# Tuning a nanobody against a PepSY-like domain

The target is the beta-lactamase-inhibitor-like PepSY-like domain-containing protein from Sutterella megalosphaeroides.

Target sequence: MADAVPEVVRAYVQTTFGDIPRIEWDFDEDTNTFEADFELAGDREVELRIRPDGTLFSAKEDVPASEIPEYVKAAALKEIPGARILGANKLTDRTGTVLWDVGLRATNNGRFYRNVRIPEQQLKR

Starting nanobody, numbered sequentially rather than by an antibody scheme: QVQLQESGGGLVQAGGSLRLSCAASGSISRFRTVGWYRQAPGKQREFVAISKRTRIDYAGSVKGRFTISRDNAKNTVYLQMNSLEPEDTAVYYCNVERGIDSYWGQGTQVTVSA

Here is the predicted structure of the unmutated complex.
Amino acid sequence: MADAVPEVVRAYVQTTFGDIPRIEWDFDEDTNTFEADFELAGDREVELRIRPDGTLFSAKEDVPASEIPEYVKAAALKEIPGARILGANKLTDRTGTVLWDVGLRATNNGRFYRNVRIPEQQLKR
Amino acid sequence: QVQLQESGGGLVQAGGSLRLSCAASGSISRFRTVGWYRQAPGKQREFVAISKRTRIDYAGSVKGRFTISRDNAKNTVYLQMNSLEPEDTAVYYCNVERGIDSYWGQGTQVTVSA
């Protein structure tokens, strides 16, 4: 599979994420996309779908709580005040729209965990 | 597109065990992330267990009692639930994810009596 991946698709990963030592490649016939699965430092999983021309189709990236933008964290905490933010997935769809899927744990009893989806916002919306 | 169907729920006495199954309509080998969630009446859906490429995480309330697993050959995800407590009573949902695509089952009822 890796040898069949177009160079422009491999270049997307290298340009965007740097030199990644182990990438798991697959091909999705339904969307005509190459899938790249790999890890960044800290066990942060990345799943990409890349078109044959090297443009991004979609992305899902684990993001630790410390790297979540403050406006995203604030919006998530409005939904569950007092919750602990555990981390997020940064989701990019085929239109380039970014959605933050934030993981939270309620501080009372600790028995439930909820995801809150926060669209990325421009500063002057 | 994949469809998921949970089974194995039911009524069980506290201290008992159940094994939930989640059968997929197609191959799950491409789904990097699989998970179980639950929702009690009047409560929000909550995380129970998630299996990712390199790690498995559990809600603190079920850790040590519940085990998530999967069998790609049978296109099935499992949740083994031991030492059940009345507070585990809920509808249990399985979830599989491939990149940004996320699919949910219809749920199976688990009721734990004192």
């Amino acid at each position: 599979m890796a040898d069949a991946v177009p160079e422009v698709v491999r270049a997307y990963v290298q340009t965007t994420f740097g030199d990644i030592p182990r990438i798991e490649w697959d091909f999705d016939e339904d969307t005509n996309t190459f899938e790249a699965d790999f890890e960044l430092a800290g066990d942060r999983e990345v799943e990409l779908r890349i078109r044959p021309d090297g443009t991004l189709f979609s992305a899902k990236e684990d993001v630790p709580a410390s790297e979540i933008p403050e406006y995203v964290k604030a919006a998530a905490l409005k939904e569950i005040p007092g919750a602990r933010i555990l981390g997020a997935n940064k989701l990019t769809d085929r239109t380039g729209t970014v959605l933050w899927d934030v993981g939270l744990r309620a501080t009372n009893n600790g028995r439930f965990y909820r995801n809150v989806r926060i669209p990325e916002q421009q500063l002057k919306r | 597109q994949v469809q998921l169907q949970e089974s194995g729920g039911g009524l069980v006495q506290a201290g008992g065990s159940l094994r939930l199954s989640c059968a997929a309509s197609g191959s799950i080998s491409r789904f990097r992330t699989v998970g179980w969630y639950r929702q009690a009446p009047g409560k929000q859906r909550e995380f129970v267990a998630i299996s990712k490429r390199t790690r498995i995480d559990y809600a603190g309330s079920v850790k040590g009692r519940f085990t998530i697993s999967r069998d790609n050959a049978k296109n099935t995800v499992y949740l083994q639930m031991n030492s059940l407590e009345p507070e585990d009573t809920a509808v249990y949902y399985c979830n599989v994810e491939r990149g940004i695509d996320s699919y949910w089952g219809q749920g199976t009822q688990v009721t734990v009596s004192a």

Every structure and binding outcome here is a computer prediction, not a laboratory measurement.

## 1. What does p.Glu97Gln + p.Ile100Phe do in CDR3?

Prediction: The variant ranks worse than its parent, the starting nanobody. Gln97 reduces a salt bridge with the target's Lys60 to a hydrogen bond. The bulkier Phe100 still meets target Leu91 and Asp93, but trades Ser58 for Thr92 and Leu99. Nearby, the binder's Gly99 loses its backbone hydrogen bond to target Glu47, and its Asp101 loses a salt bridge to target Arg49. Either mutation could be responsible.

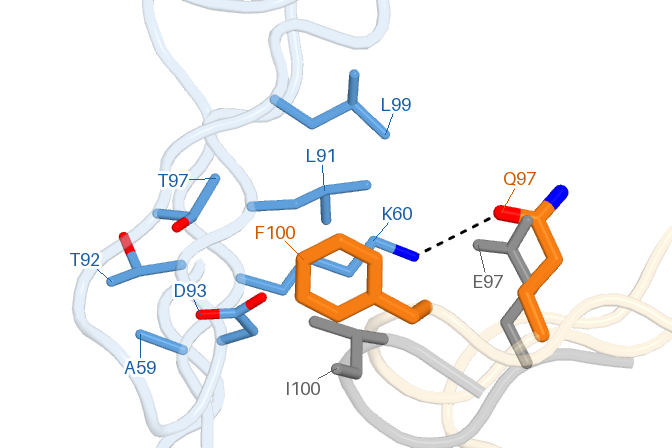
Close-up of p.Glu97Gln + p.Ile100Phe, with old side chains in gray, new ones in orange, and target residues including Lys60, Leu91 and Asp93 in blue. The close-ups each come from a single predicted structure, whose polar contacts are dashed; the text follows the consensus of the predictions, so the two can differ.

## 2. How does p.Arg30Leu + p.Asp101Ser fare?

Prediction: The pair is predicted to impair binding severely. In the parent, Arg30 in CDR1 pairs with target Asp26, and Asp101 in CDR3 with target Arg49. Neutral replacements can form neither salt bridge, and the nanobody no longer has a reliable placement on the target.

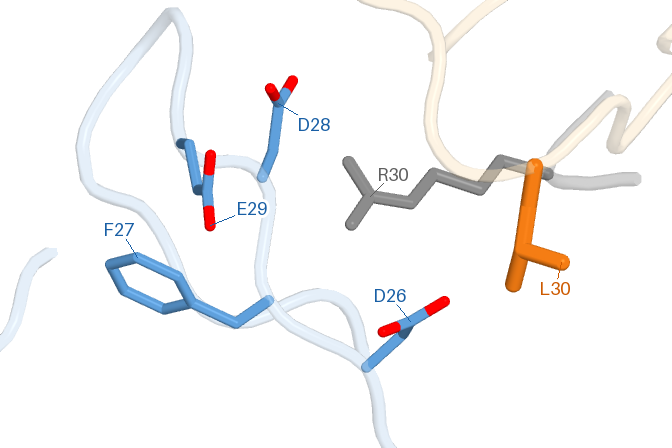
The p.Arg30Leu site, with target Asp26, Phe27, Asp28 and Glu29.

## 3. What happens with p.Arg98Asn?

Prediction: It ranks far worse. Arg98 in CDR3 lies against target Asp28 and forms a salt bridge with Glu35, though it also sits near the target's positive Arg49. Asparagine removes that possible repulsion, yet no convincing complex emerges. Arginine's reach and charge seem to outweigh its awkward neighbor.

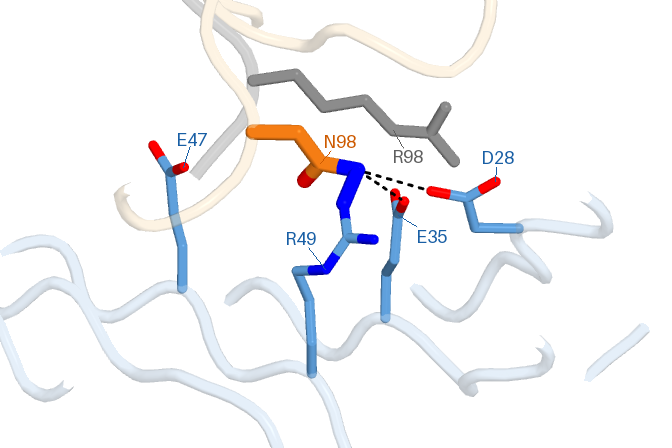
Close-up of p.Arg98Asn among target Asp28, Glu35, Glu47 and Arg49.

## 4. What is the effect of p.Thr33Leu + p.Arg55Lys?

Prediction: Modelled binding suffers badly. Position 33 in CDR1 only grazes the target with either side chain. In CDR2, Lys55 keeps the positive charge but gives up arginine's hydrogen bond to the backbone of target Asp43. The binder's Lys52 also loses contact with target Glu45, and its Thr54 loses hydrogen bonds to Glu39 and Glu45. CDR2 appears to loosen, though either mutation might cause that.

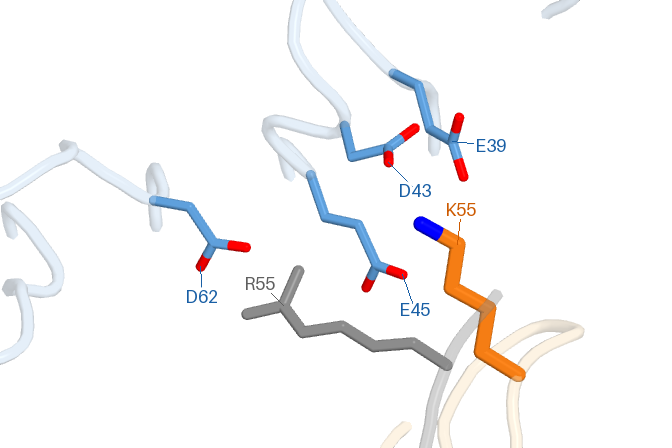
The p.Arg55Lys site, with target Glu39, Asp43, Glu45 and Asp62.

## 5. Where does p.Thr54Arg + p.Arg98Tyr lead?

Prediction: This variant ranks worse. Arg54 in CDR2 gains a salt bridge to target Glu24 but drops threonine's side-chain hydrogen bonds to Glu39 and Glu45. Tyr98 hydrogen-bonds to target Asp28 and rests against Arg49, without the old salt bridge to Glu35.

The binder's Arg32 shifts from target Glu24 toward Glu35 and Glu47, while its Gly99 and Asp101 lose their links to target Glu47 and Arg49. New ion pairs do not guarantee a net gain.

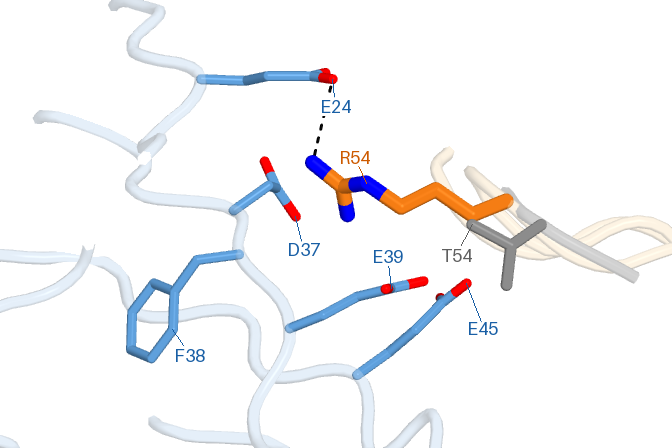
Close-up of p.Thr54Arg, with target Glu24, Glu39 and Glu45.

## 6. What does p.Arg32Ile do in CDR1?

Prediction: It is predicted to impair binding. Isoleucine still touches target Asp37 and Glu47, but arginine's salt bridges to Glu24 and Asp37 are gone, as is the hydrogen bond from binder Thr54 to target Glu45. A hydrocarbon side chain is probably a poor companion for carboxylates, which need polar partners.

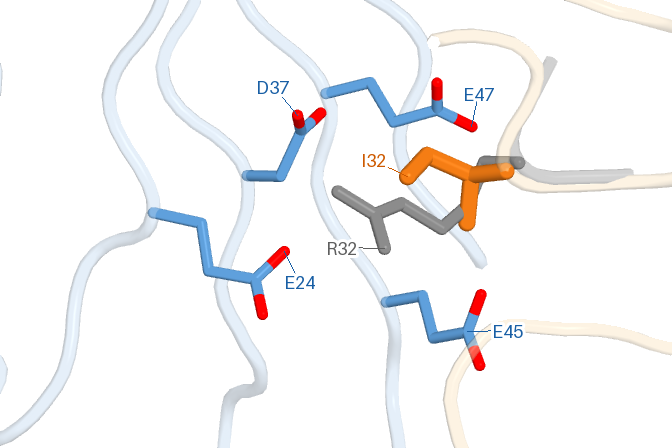
The p.Arg32Ile site, with target Glu24, Asp37, Glu45 and Glu47.

## 7. How does p.Ile100Pro fare in CDR3?

Prediction: The variant ranks better and becomes the parent. Proline keeps the contacts with target Ser58 and Asp93 and exchanges Leu91 for Thr92. Its ring restricts the backbone, which may hold CDR3 in a suitable shape.

Elsewhere, binder Arg30 settles against target Asp28 as binder Arg98 leaves it, and binder Arg32 swaps target Glu24 for Glu35. Binder Arg53 comes near the like-charged target Arg22. The salt bridge from binder Asp101 to target Arg49 disappears, so it is evidently dispensable here. These mixed changes do not clearly explain the gain.

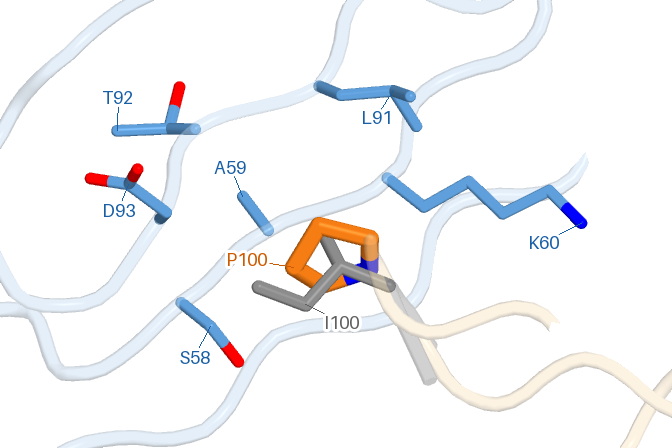
Close-up of p.Ile100Pro, with target Ser58, Leu91, Thr92 and Asp93.

## 8. What comes of p.Ala59Glu?

Prediction: The ranking is essentially unchanged. Ala59 in CDR2 has no steady partner, whereas glutamate forms a salt bridge with Arg111 in a target loop. Binder Arg53 also moves away from target Arg22. An exposed ion pair may barely repay the cost of shedding water, and the parent keeps its alanine.

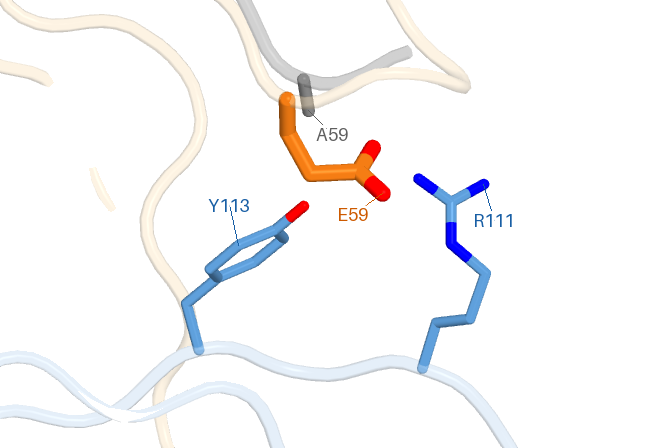
The p.Ala59Glu site, with target Arg111 and Tyr113.

## 9. What happens with p.Arg32Asn + p.Thr54Tyr?

Prediction: Together they are predicted to improve binding, and both carry forward into the new parent. Asn32 replaces salt bridges to target Glu35 and Asp37 with hydrogen bonds to Asp37 and Glu47. Unlike isoleucine, it gives those acids a polar partner.

Tyr54 gives up threonine's side-chain hydrogen bonds but spreads across target Glu24, Asp37, Phe38, Glu39 and Glu45. It hydrogen-bonds to Glu24 and to the backbone of Asp37 and Phe38, and keeps its own backbone bond to Glu45. Binder Arg53 gains a salt bridge to target Asp37, and binder Arg55 a backbone hydrogen bond to target Glu45. Since the mutations arrive together, neither can claim the gain alone.

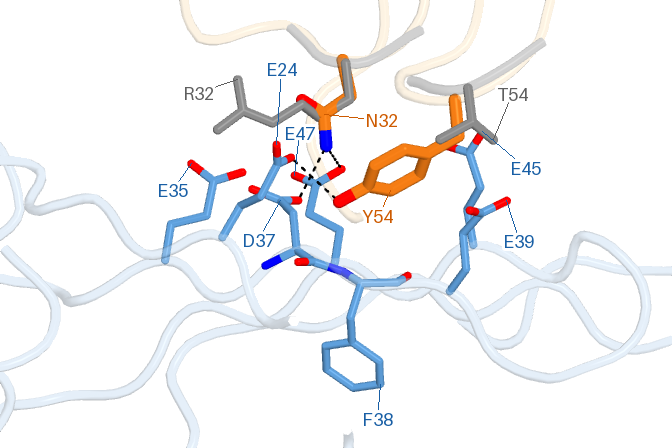
Close-up of p.Arg32Asn + p.Thr54Tyr, with target Glu24, Asp37, Phe38, Glu39, Glu45 and Glu47.

## 10. What is the effect of p.Tyr54Leu?

Prediction: It ranks far below the new parent. Leucine still touches target Glu39 and Glu45, but not Glu24, Asp37 or Phe38, and it has no hydroxyl for hydrogen bonding. The binder's Arg53 and Arg55 both lose their backbone bonds to target Glu45. Hydrophobic bulk alone seems insufficient here.

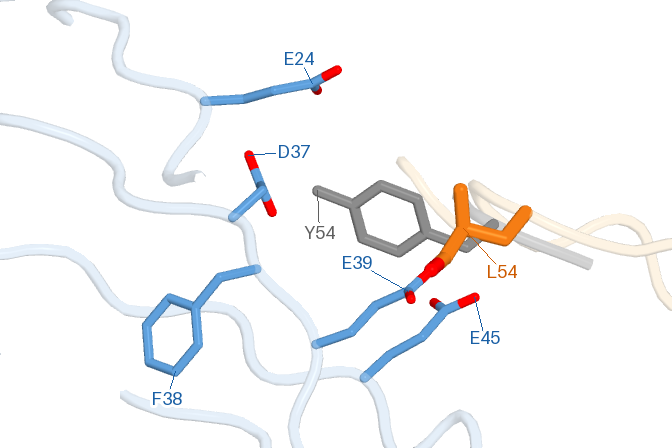
The p.Tyr54Leu site, with target Glu24, Asp37, Phe38, Glu39 and Glu45.

## 11. And what about p.Tyr54His?

Prediction: Histidine is predicted to impair binding sharply. It is aromatic and polar, yet it only rests against target Glu39 and Glu45. All of tyrosine's hydrogen bonds vanish, along with the backbone bond from binder Arg55 to target Glu45. The smaller ring probably cannot reach where tyrosine's hydroxyl does.

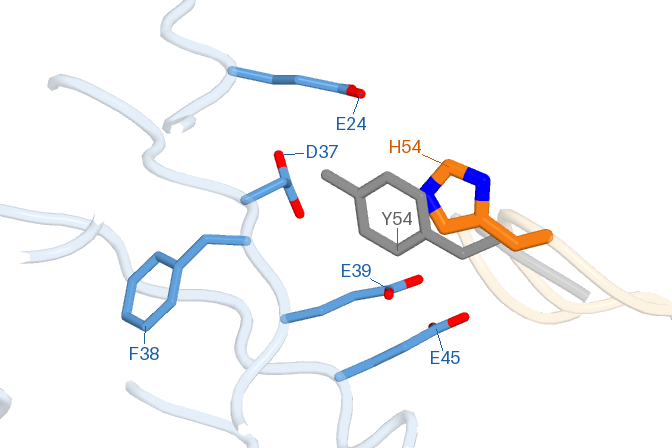
Close-up of p.Tyr54His, with target Glu24, Asp37, Phe38, Glu39 and Glu45.

## 12. What does p.Arg53Gly do in CDR2?

Prediction: The variant ranks far worse, with no dependable binding arrangement. The parent's Arg53 lies along target Glu24 and Asp37, forming salt bridges with both, while its backbone bonds to Glu45. Glycine removes the side chain and adds flexibility, likely costing the loop both an anchor and its shape.

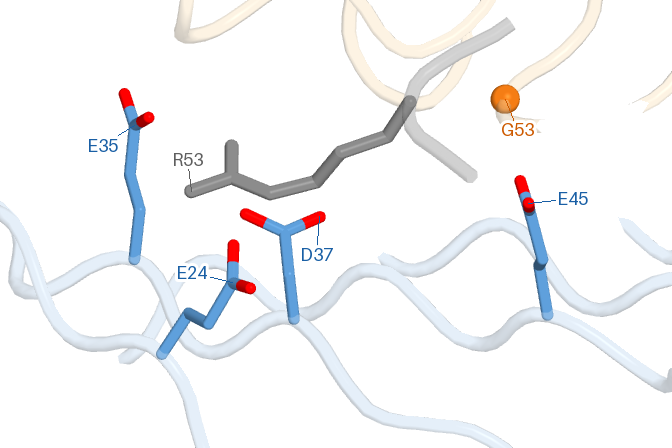
The p.Arg53Gly site, with target Glu24, Glu35, Asp37 and Glu45.

## 13. Where does p.Arg53Ser + p.Glu97Asp lead?

Prediction: Expected binding falls steeply, and the nanobody docks differently. Ser53 hydrogen-bonds to target Asp62, away from arginine's partners Glu24 and Asp37. The shortened Asp97 leaves target Lys60 for a salt bridge with Arg117, close to the target's like-charged Asp101. Losing Arg53 may be enough to explain this, given the glycine result, but Asp97 could contribute.

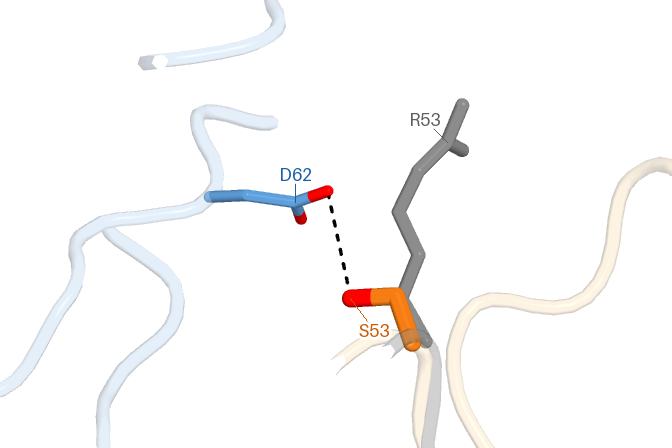
Close-up of p.Arg53Ser and target Asp62, with the old binder laid onto the new pose.

## 14. How does p.Tyr54Arg fare?

Prediction: It ranks much worse. Arginine looks well suited to this acidic patch, and it does form a salt bridge with target Glu24 while touching Phe38, Glu39 and Glu45. But tyrosine's hydrogen bonds to the backbone of target Asp37 and Phe38 are lost, as are the backbone bonds from binder Arg53 and Arg55 to target Glu45. Precise fit appears to matter more here than opposite charge.

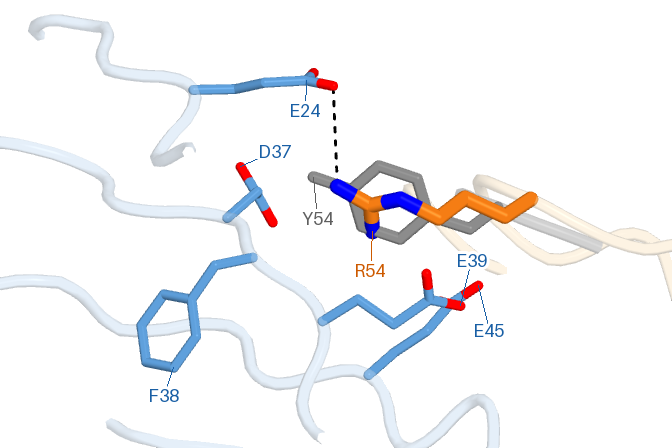
The p.Tyr54Arg site, with target Glu24, Asp37, Phe38, Glu39 and Glu45.

## 15. What comes of p.Arg98Ser?

Prediction: A large loss of binding is predicted. In the current parent, Arg98 forms salt bridges with both Asp28 and Glu35 on the target and lies against Arg49. Serine is neutral and probably too short to span those acids, and the complex can no longer be modelled with confidence.

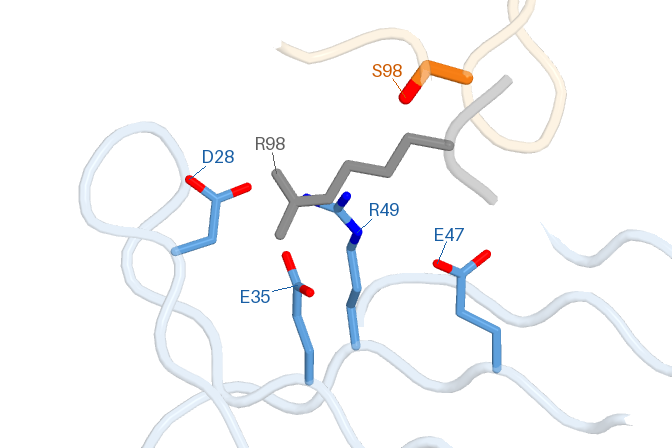
Close-up of p.Arg98Ser, with target Asp28, Glu35, Glu47 and Arg49.

## 16. What happens with p.Glu97Pro + p.Gly99Leu?

Prediction: The pair ranks far worse, and its position on the target is uncertain. Proline cannot replace the salt bridge from Glu97 to target Lys60. Leucine adds bulk where Gly99 comes close enough for a backbone hydrogen bond to target Glu47. Both also limit the shapes CDR3 can adopt, so their effects cannot be separated.

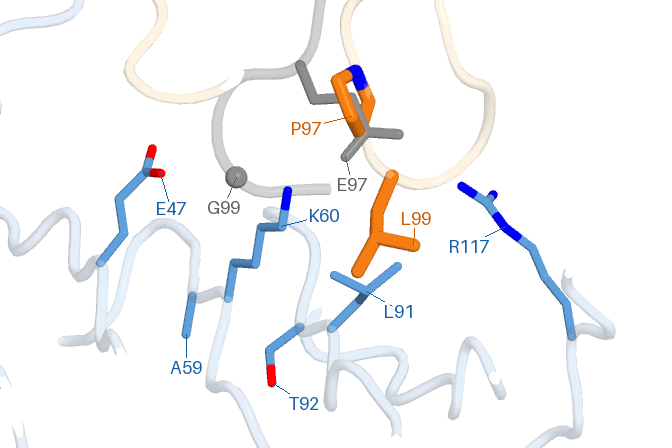
The p.Glu97Pro + p.Gly99Leu variant laid onto the parent's pose, with target Glu47, Lys60 and Arg117.

## 17. What is the effect of p.Tyr54Ser?

Prediction: Serine is predicted to impair binding heavily. Its hydroxyl bonds to target Glu39 and Glu45, much as the original threonine's did, but the ring's broad contact is gone. Binder Arg30 and Arg53 lose salt bridges to target Asp28 and Asp37, respectively, and binder Arg55 loses its backbone bond to target Glu45. A hydroxyl seems to serve best here at the tip of a long, flat ring.

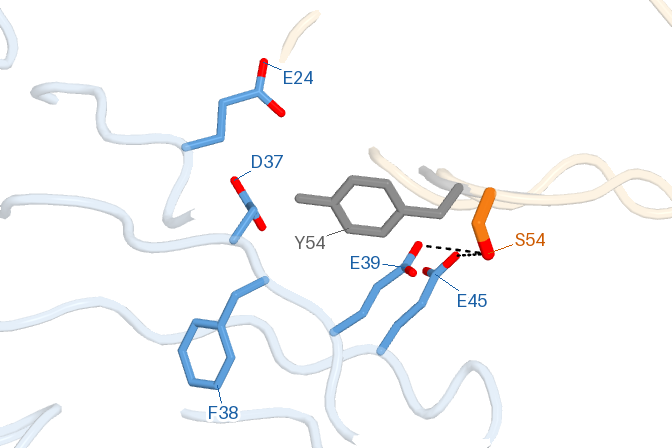
Close-up of p.Tyr54Ser, with target Glu24, Asp37, Phe38, Glu39 and Glu45.

## 18. What does p.Arg98Thr do?

Prediction: This variant ranks far worse, and no trustworthy complex forms. Like asparagine and serine, threonine is short and neutral, with no way to make arginine's salt bridges to target Asp28 and Glu35. Tyrosine, in variant 5, at least preserves a bound arrangement, which suggests that length matters as well as charge.

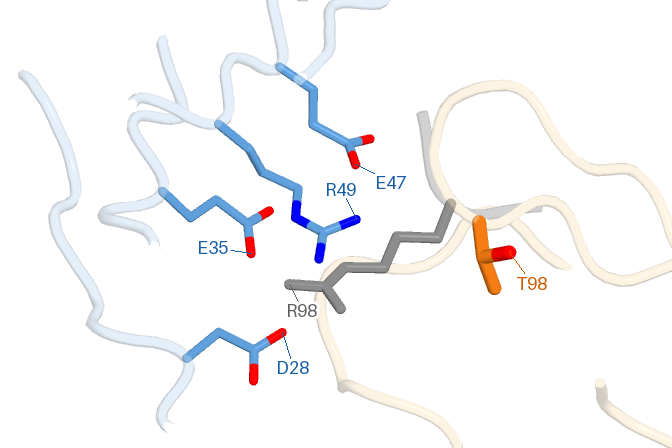
The p.Arg98Thr variant laid onto the parent's pose, with target Asp28, Glu35, Glu47 and Arg49.

## 19. How does p.Arg30Asp + p.Thr33Ala fare?

Prediction: Modelled binding is far poorer, with no reliable docking. The parent's Arg30 forms salt bridges with target Asp26 and Asp28 and hydrogen-bonds to the backbone of Phe27. Aspartate would put a negative charge beside those acids. Thr33 only brushes target Lys60, making the charge reversal the likelier cause, though Ala33 is not tested alone.

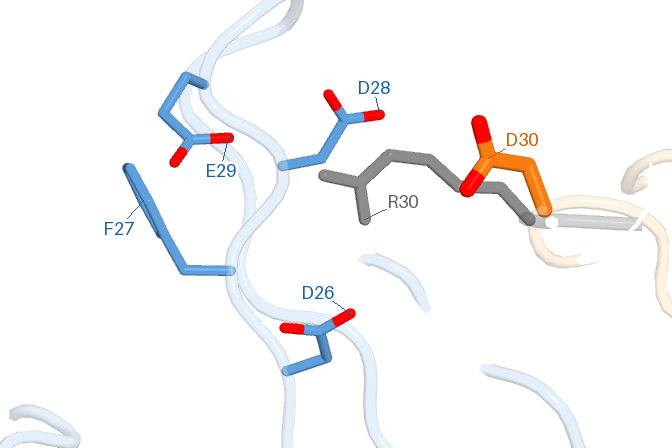
The variant carrying p.Arg30Asp laid onto the parent's pose, with target Asp26, Phe27, Asp28 and Glu29.

## The best design and what the target wants

The best design is variant 9, which carries p.Arg32Asn + p.Thr54Tyr + p.Ile100Pro. It ranks far better than the starting nanobody, and its interface is predicted with confidence.

Final sequence: QVQLQESGGGLVQAGGSLRLSCAASGSISRFNTVGWYRQAPGKQREFVAISKRYRIDYAGSVKGRFTISRDNAKNTVYLQMNSLEPEDTAVYYCNVERGPDSYWGQGTQVTVSA

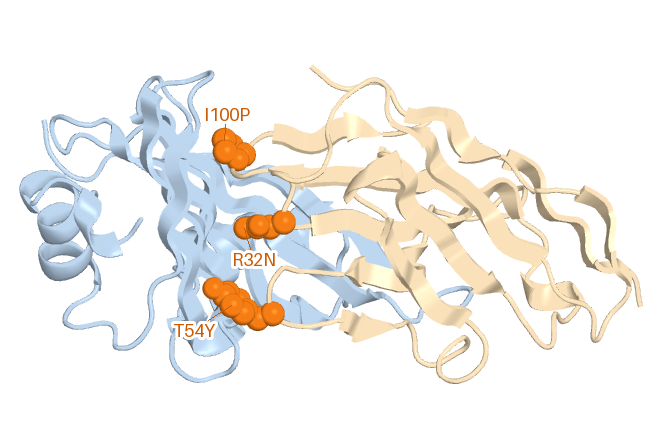
The whole final complex, with the target in pale blue, the binder in pale orange and the side chains that differ from the start as orange spheres.

The predictions favor a binder that meets the target's acidic strands with well-placed arginines. The evidence is strongest for Arg53, facing target Glu24 and Asp37, and Arg98, facing Asp28 and Glu35. Arg30, beside target Asp26 and Asp28, also looks important, although it is only ever changed alongside another residue.

Within that acidic surface, shape and hydrogen bonding appear to count for more than added charge. Binder position 54 favors tyrosine, whose ring covers the strands while its hydroxyl finds polar partners. Leucine, histidine, arginine and serine all rank far below it. Position 32 suits a hydrogen-bond donor, with asparagine doing well alongside Tyr54, and the backbone of binder residues 53 to 55 stays bonded to target Glu45 in the best design.

In CDR3, the predictions favor a compact proline at 100. They also support keeping Glu97 opposite target Lys60 and Gly99 next to target Glu47, though only paired mutations test those positions. The binder's framework residues Gln44, Glu46 and Phe47 rest against target Phe112 and Tyr113, but their contribution is untested.

The changes to avoid, by these predictions, are shortening the anchoring arginines and placing aliphatic or negative side chains against the target's acids. An extra salt bridge at the edge, such as one to target Arg111, brings no evident benefit.